The target was the HTH hxlR-type domain-containing protein from Bacteroidales.

Target sequence: MKYERKIPIDLDCGVTIYQIMVGGKWKPYLINCMNCGLKRPSELLRAIPGATKRVLAQKLNEMEQMGLVTKRLYPETPPRAEYELTETGRSLIPIIRLMDEWGLKHSCLFNEKGQYVGQNHGG

Starting nanobody, numbered sequentially along the chain: DVQLVESGGGLVQPGGSLRLSCAASGRTSSIHDTGWFRQAPGKEREFVVAIAGLNLIIDAVSLEGRFTISRDNAKNTVYLQINSLRPEDTAVYYCASNTSTENGNVYRPESYDYWGQGTLVTVSS

In silico complex, binder last:
């Protein structure tokens, strides 16, 4: 039944809305890349070596559908695509920076292999 | 205020490697992005590589991945590793940083608030 596969969205919770629009692994990285001046899929892929071309294309399409980026096609051979942040997408930059800053303040809770070791074990 | 000091330049043979250092002092916790630029005689200052927020590394595609950047936060130092050196890599290498949220574009020198004095790399021909 179709209702069994849908979880009600709490639209009164801003964190939930954020997770719907920006959640997942690559979207904050892509937003920051575009803020840094990267525009082309090849540039974005090069800057995020853990991602594949297919996955990045999927994420960029999702972000376009959510109004975070716009895509511009140039009539070249082969055709060239460029992406640009919308005002909505750009407004996420301060939020992403705060999350990064918060995370870095707690990096000492993890060892060099990225395992959580707790307070005063990061030495 | 942030002060940047480059070191590690010198004379190298083609095919060699060199590591440059950019030591930062002052209000280093306010640094958002750090980039490397170079300027050959008679040419415009050219973007080489940057390390930005979220630990993103952005390099100039034309340099074919021969230039890599790394950071040691304990020493407030950013490094530029230059591999497979060619005579055309001869230039003064500058590190630069920004502390302003308004300067996002890492390719543009105008995005950077602080600059080092430069260190000369000469590749013999």

All structures and binding outcomes here were computed predictions, not assay measurements.

In the first round, the binder with D59P and N105T was a weaker predicted hit than the starting design. Asp59 in CDR2 had formed a salt bridge with the target's Arg46, which uncharged proline could not replace. Position 105 in CDR3 stayed marginal, while binder Leu54 and Tyr107 lost some packing. The missing charge pair was a plausible cause, and neither substitution was kept.

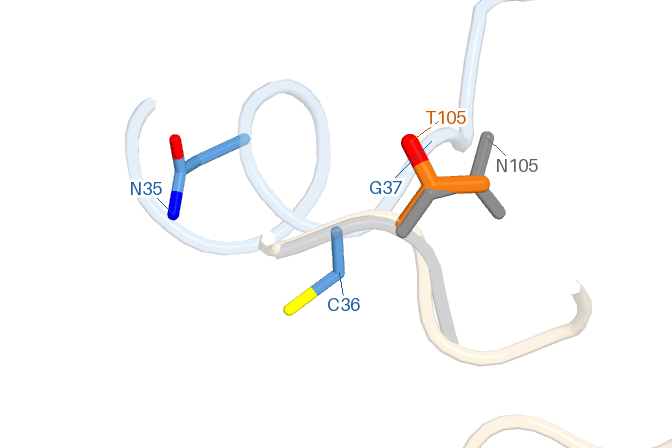
N105T is shown near target Asn35, Cys36 and Gly37, with the old side chain gray, the new one orange and target residues blue. These views use one predicted model apiece and draw its polar contacts as dashes; the text counts only contacts that most of the models share.

The short version for L56R with Y107F was likely no change in binding. In CDR2, Arg56 retained leucine's packing against target Tyr29 and Cys33, trading the Asn32 contact for a hydrogen bond to the Ala47 backbone. In CDR3, Phe107 lay against target Gly37 and Leu38 as tyrosine had, suggesting that the hydroxyl was dispensable. The starting design stayed.

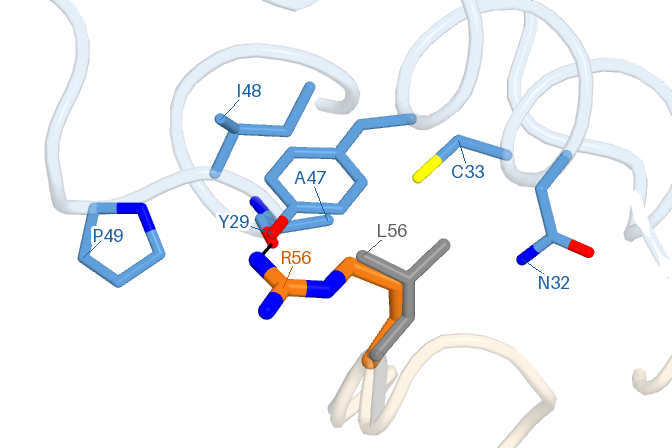
L56R is shown with target Tyr29, Asn32, Cys33 and Ala47.

Introducing L56G and G104N decreased the binder's predicted affinity, and both were dropped. Glycine removed the side chain that had rested against target Tyr29, Asn32 and Cys33. Asn104 in CDR3 gained backbone hydrogen bonds to target Asn35 and Gly37, but the pose shifted and binder Leu54 left target Tyr29 and Ile96. The lost CDR2 packing may have outweighed the new bonds.

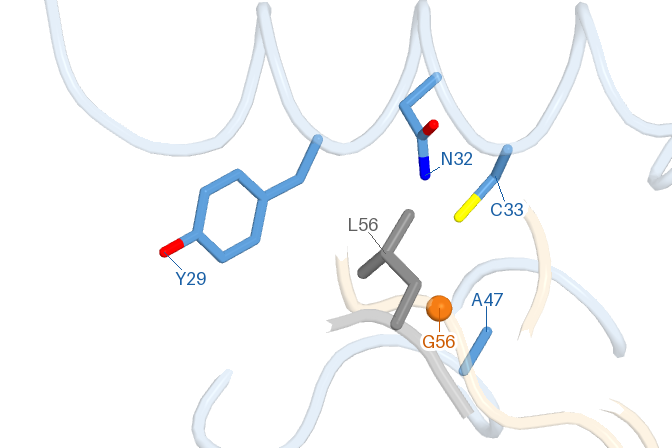
L56G is shown with target Tyr29, Asn32, Cys33 and Ala47.

Against the best design so far, L54I with I57D was predicted to be far weaker and was discarded. Leu54 in CDR2 had nestled among target Pro28, Tyr29, Asn32, Ile96 and Asp100, whereas Ile57 only grazed Ala47. No reliable pose emerged, so a poor fit of the β-branched isoleucine could not be distinguished from an effect of the new charge.

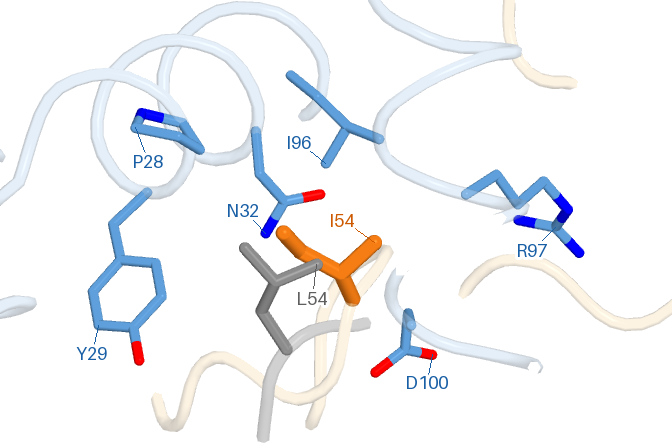
L54I is shown with target Pro28, Tyr29, Asn32, Ile96 and Asp100.

The binder with N105W and Y107K was modelled as a comparable hit to the best design so far. The broad ring of Trp105 added packing against target Cys36 and Gly37, while Lys107 gave up tyrosine's hold on Gly37 and Leu38. Gain and loss may have cancelled, and neither substitution was adopted.

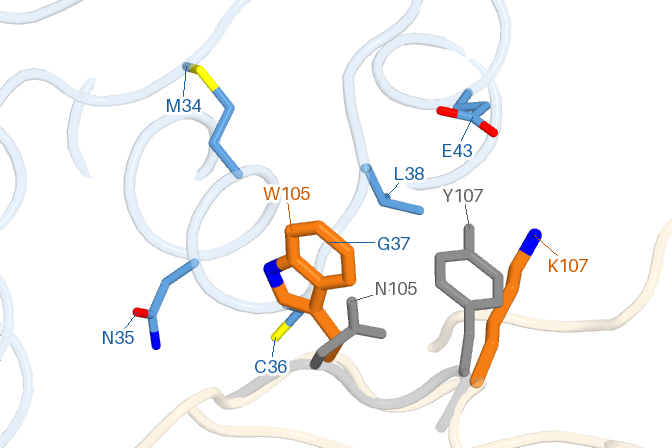
N105W and Y107K are shown with target Asn35, Cys36, Gly37, Leu38 and Glu43.

For G104H with Y107F, the short version was likely unchanged binding. His104 formed a backbone hydrogen bond with target Asn35, and Phe107 kept the Leu38 contact but not the one with Gly37. The extra bond brought no evident net benefit, and the starting design remained.

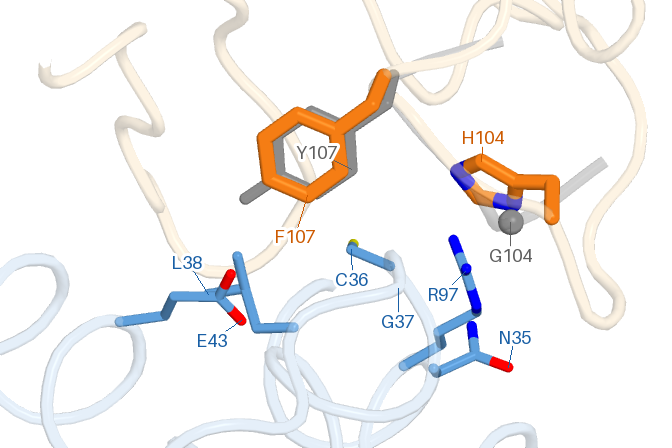
Y107F and G104H are shown with target Asn35, Cys36, Gly37 and Leu38.

Introducing G53L and I57K into CDR2 increased predicted affinity. Leu53 preserved glycine's backbone hydrogen bond to target Asn32 and added side-chain packing against Asn32, Arg97 and Asp100, whose carbon segments could accommodate a nonpolar neighbor. Lys57 remained peripheral, and binder Leu56 gained target Ala47 as Leu54 lost Asn32. Filling the space beside position 53 was the likelier explanation, though it was not isolated. Both substitutions were carried forward.

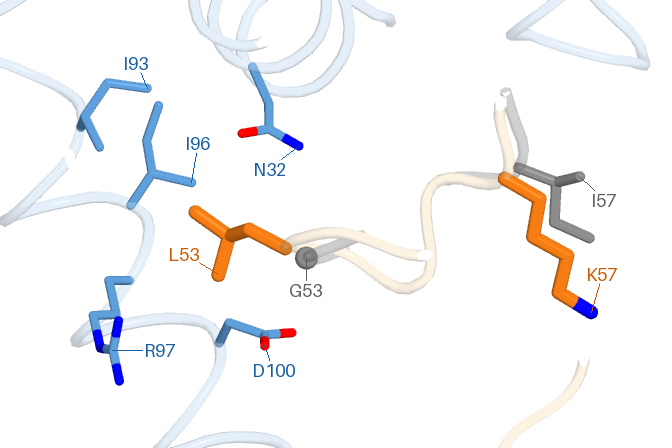
G53L and I57K are shown with target Asn32, Ile96, Arg97 and Asp100.

Compared with this new best design, D59G with Y107K was computed to be weaker and was set aside. Gly59 lost the salt bridge to target Arg46, and Lys107 left Leu38 for a glancing approach to Glu43. Since Y107K had been tolerated in another pairing, and replacing Asp59 had already accompanied a decline, the salt bridge was the stronger suspect.

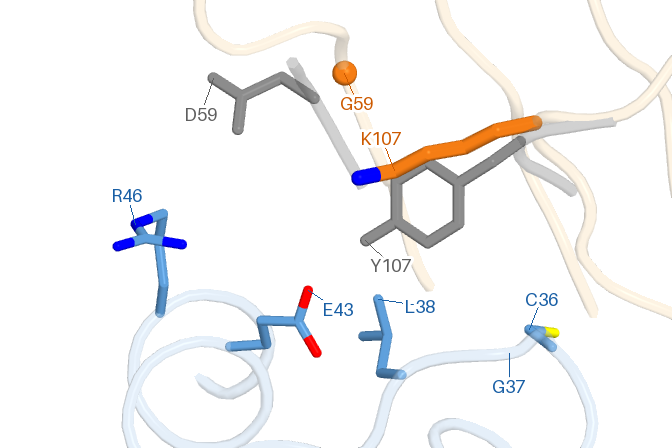
Y107K and D59G are shown with target Leu38, Glu43 and Arg46.

The binder with H32Y and A52I was a stronger predicted hit than the best design so far. In CDR1, Tyr32 hydrogen-bonded to and lay against target Arg97, as histidine had. In CDR2, Ile52 reached the fairly hydrophobic target Cys36, which alanine had only skimmed. Binder Leu56 traded its other target contacts for Tyr29, and Ile58 picked up Ala47. Fuller coverage of Cys36 may have helped, and the pair was carried forward together.

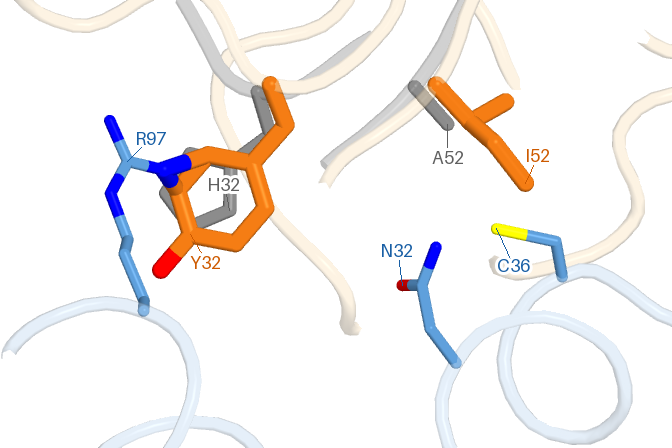
H32Y and A52I are shown with target Asn32, Cys36 and Arg97.

The short version for L54T with V106L was likely worse binding. The smaller, polar Thr54 held target Tyr29 but lost Pro28, Ile96 and Asp100. Leu106 in CDR3 kept its backbone hydrogen bond to target Cys36 and added packing against Cys36 and Leu38. These and other gains apparently could not offset the underfilled site at 54, so the pair was dropped.

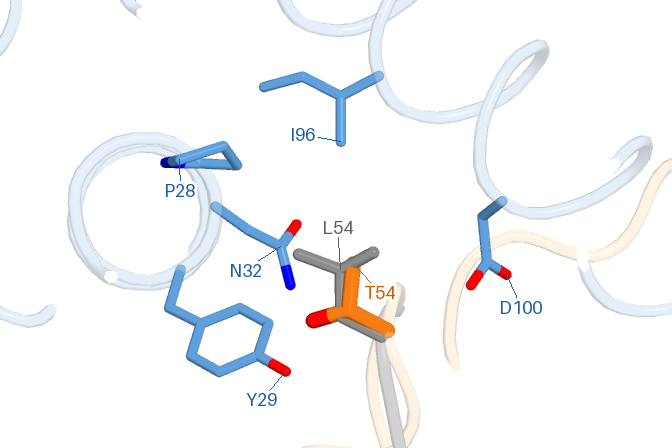
L54T is shown with target Pro28, Tyr29, Asn32, Ile96 and Asp100.

Introducing G104Y and V106F sharply decreased predicted affinity, and neither was retained. Phe106 leaned against target Cys36 and Leu38, but the backbone hydrogen bonds from binder 104 to Gly37 and from 106 to Cys36 disappeared. So did those from binder Ser29 and Tyr32 to target Arg97. Together, the bulky rings may have kept CDR3 from lying close to the target backbone.

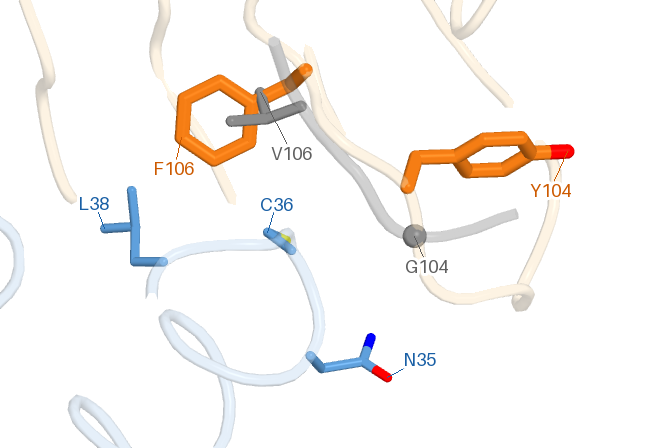
G104Y and V106F are shown with target Asn35, Cys36 and Leu38.

Against the best design so far, L53G with L56I was predicted to be equivalent and was not adopted. Gly53 kept the backbone bond to target Asn32 but surrendered leucine's packing, and binder Ser29 and Tyr32 lost their bonds to target Arg97. Ile56 added target Cys33 to its Tyr29 contact, while binder Thr101 gained Asn35 and Arg97. Those gains may have compensated, so Leu53 did not appear indispensable.

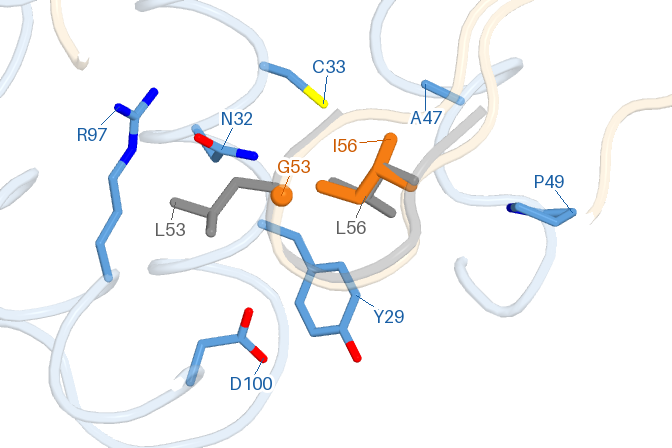
L56I and L53G are shown with target Tyr29, Asn32, Cys33, Arg97 and Asp100.

The binder with I52R and L54F was a far weaker predicted hit and was discarded. A long, charged side chain replaced the isoleucine against target Cys36, and a rigid ring replaced the leucine beside Pro28, Tyr29 and Ile96. Either might have fitted badly, but without a dependable pose the contacts could not settle the cause.

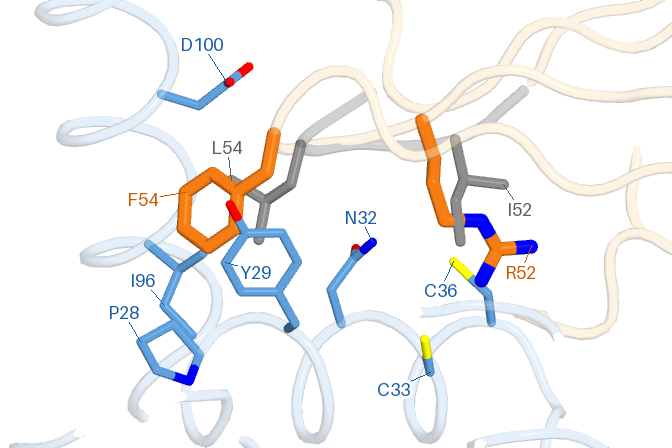
L54F and I52R are shown with target Pro28, Tyr29, Cys36, Ile96 and Asp100.

For S29L with L54V, the short version was likely much worse binding. The shorter Val54 still reached target Tyr29 and Asp100 but missed Pro28 and Ile96. In CDR1, Leu29 lost serine's backbone bond to target Arg97, and binder Tyr32 also let go of that arginine. Both loops seemed to suffer, and the pair was dropped.

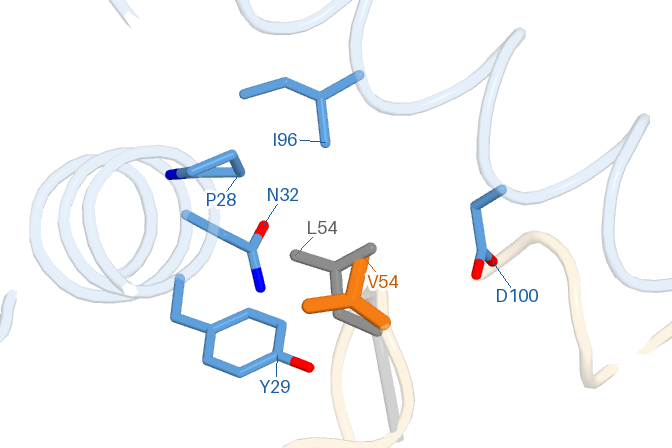
L54V is shown with target Pro28, Tyr29, Asn32, Ile96 and Asp100.

Introducing D33N and L56I increased predicted affinity, and both were carried forward. Ile56 extended leucine's contact with target Tyr29 to Cys33 and Ala47, a largely nonpolar patch. Asn33 in CDR1 only brushed target Cys36, as aspartate had. However, neighboring binder Tyr32 exchanged its hydrogen bond to target Arg97 for bonds to Asn32 and Asn35, and settled against Cys36. Better packing at 56, removal of the charge at 33, or both could have contributed.

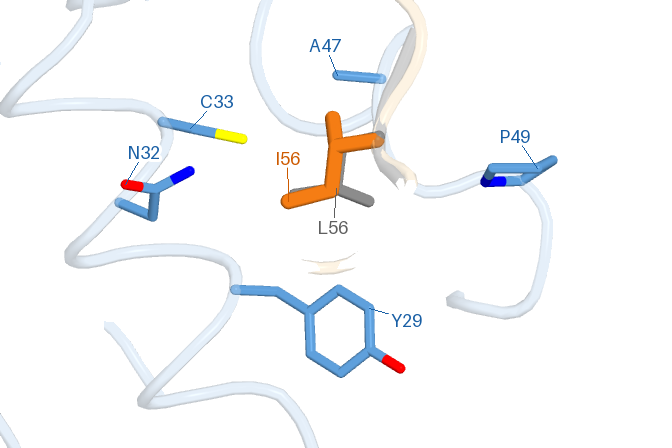
L56I is shown with target Tyr29, Asn32, Cys33 and Ala47.

Relative to that design, S29R with S30E was computed to be equivalent. Binder position 29 remained at the fringe, and Glu30 kept serine's backbone hydrogen bond to target Arg97 without forming a salt bridge. A main-chain contact could plausibly tolerate either side chain. Neither substitution was kept.

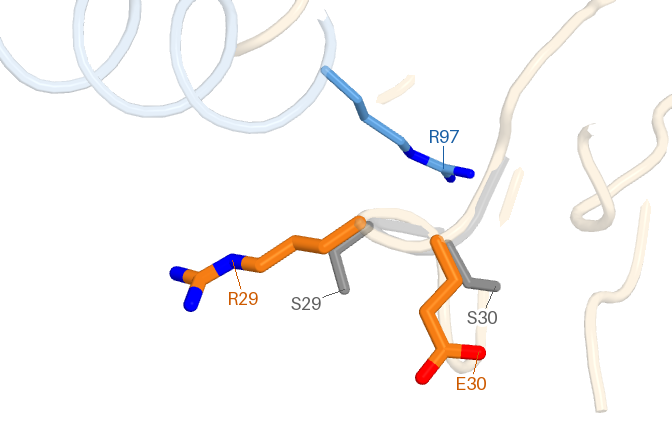
S30E and S29R are shown with target Arg97.

The binder with G104T and Y107F was a comparable predicted hit to the best design so far, which stayed in place. Thr104 only skirted target Asn35, Cys36 and Gly37, and Phe107 preserved the Leu38 contact. Binder Asn105 and Val106 lost packing against target Gly37 and Cys36, respectively, at no apparent cost.

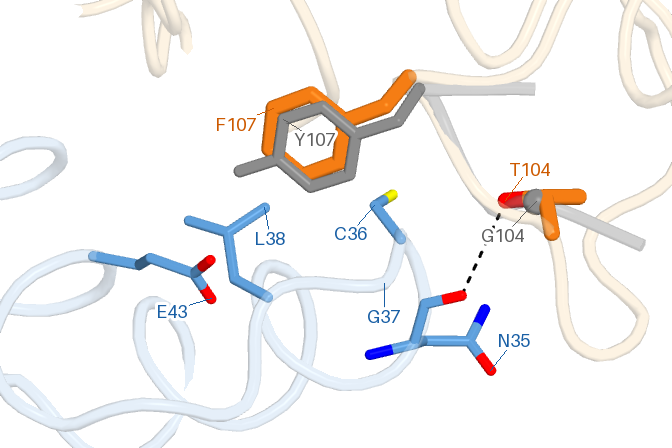
Y107F and G104T are shown with target Asn35, Cys36, Gly37 and Leu38.

The short version for I58Y with Y107K was likely no change in binding. In CDR2, Tyr58 extended isoleucine's contact with target Leu38 to Glu43, Arg46 and Ala47. Lys107 exchanged Leu38 for a salt bridge with target Glu43, and backbone bonds appeared at binder 59 and 104. Lost packing at binder Asn105 and Val106 may have offset these gains, and the pair was not adopted.

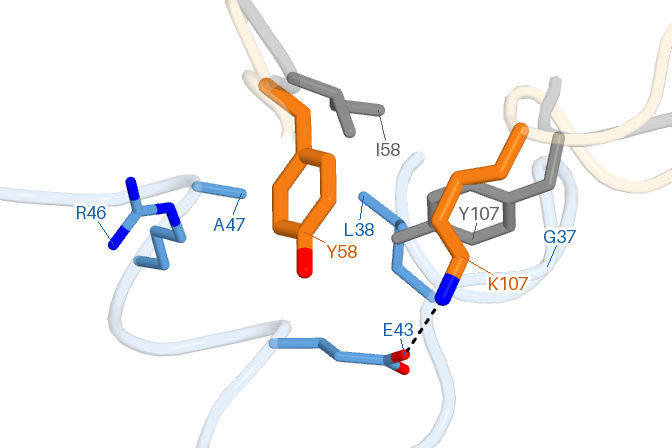
I58Y and Y107K are shown with target Leu38, Glu43, Arg46 and Ala47.

The best design overall came from round 15 and carried H32Y, D33N, A52I, G53L, L56I and I57K. It was predicted to bind far better than the starting nanobody, with a confidently modelled interface.

Final sequence: DVQLVESGGGLVQPGGSLRLSCAASGRTSSIYNTGWFRQAPGKEREFVVAIILLNIKIDAVSLEGRFTISRDNAKNTVYLQINSLRPEDTAVYYCASNTSTENGNVYRPESYDYWGQGTLVTVSS

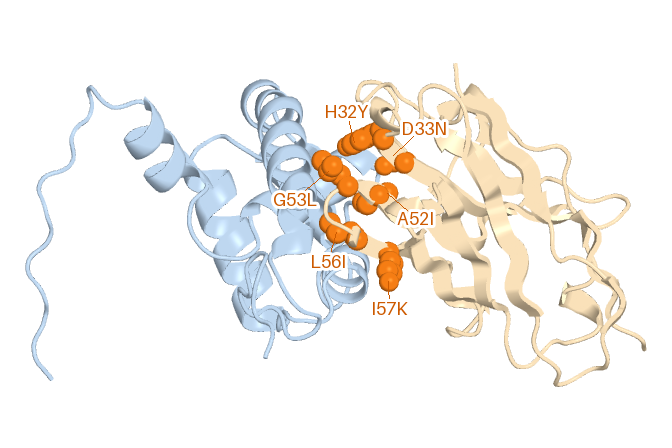
The final complex is shown with the target pale blue, the binder pale orange and side chains that differ from the start as orange spheres.

For this target, the predictions favored aliphatic side chains in CDR2: Ile52 against target Cys33 and Cys36, Leu53 beside Asn32, Ile96, Arg97 and Asp100, and Ile56 against Tyr29, Cys33 and Ala47. Above all, they favored Leu54 among target Pro28, Tyr29, Ile96 and Asp100. Every variant replacing it fared worse, although each carried a second substitution. They also favored the acidic Asp59 opposite target Arg46, and Tyr32, whose ring and hydroxyl suited target Cys36, Asn32 and Asn35.

Backbone hydrogen bonds completed the interface, from binder 30, 31 and 99 to target Arg97, 53 to Asn32, 101 to Asn35 and 106 to Cys36. Binder positions 30, 58, 105 and 107 tolerated varied side chains without a predicted gain. The predictions argued against resizing or reshaping Leu54, removing the charge at 59, stripping the side chain from 56, and placing aromatic rings at both 104 and 106.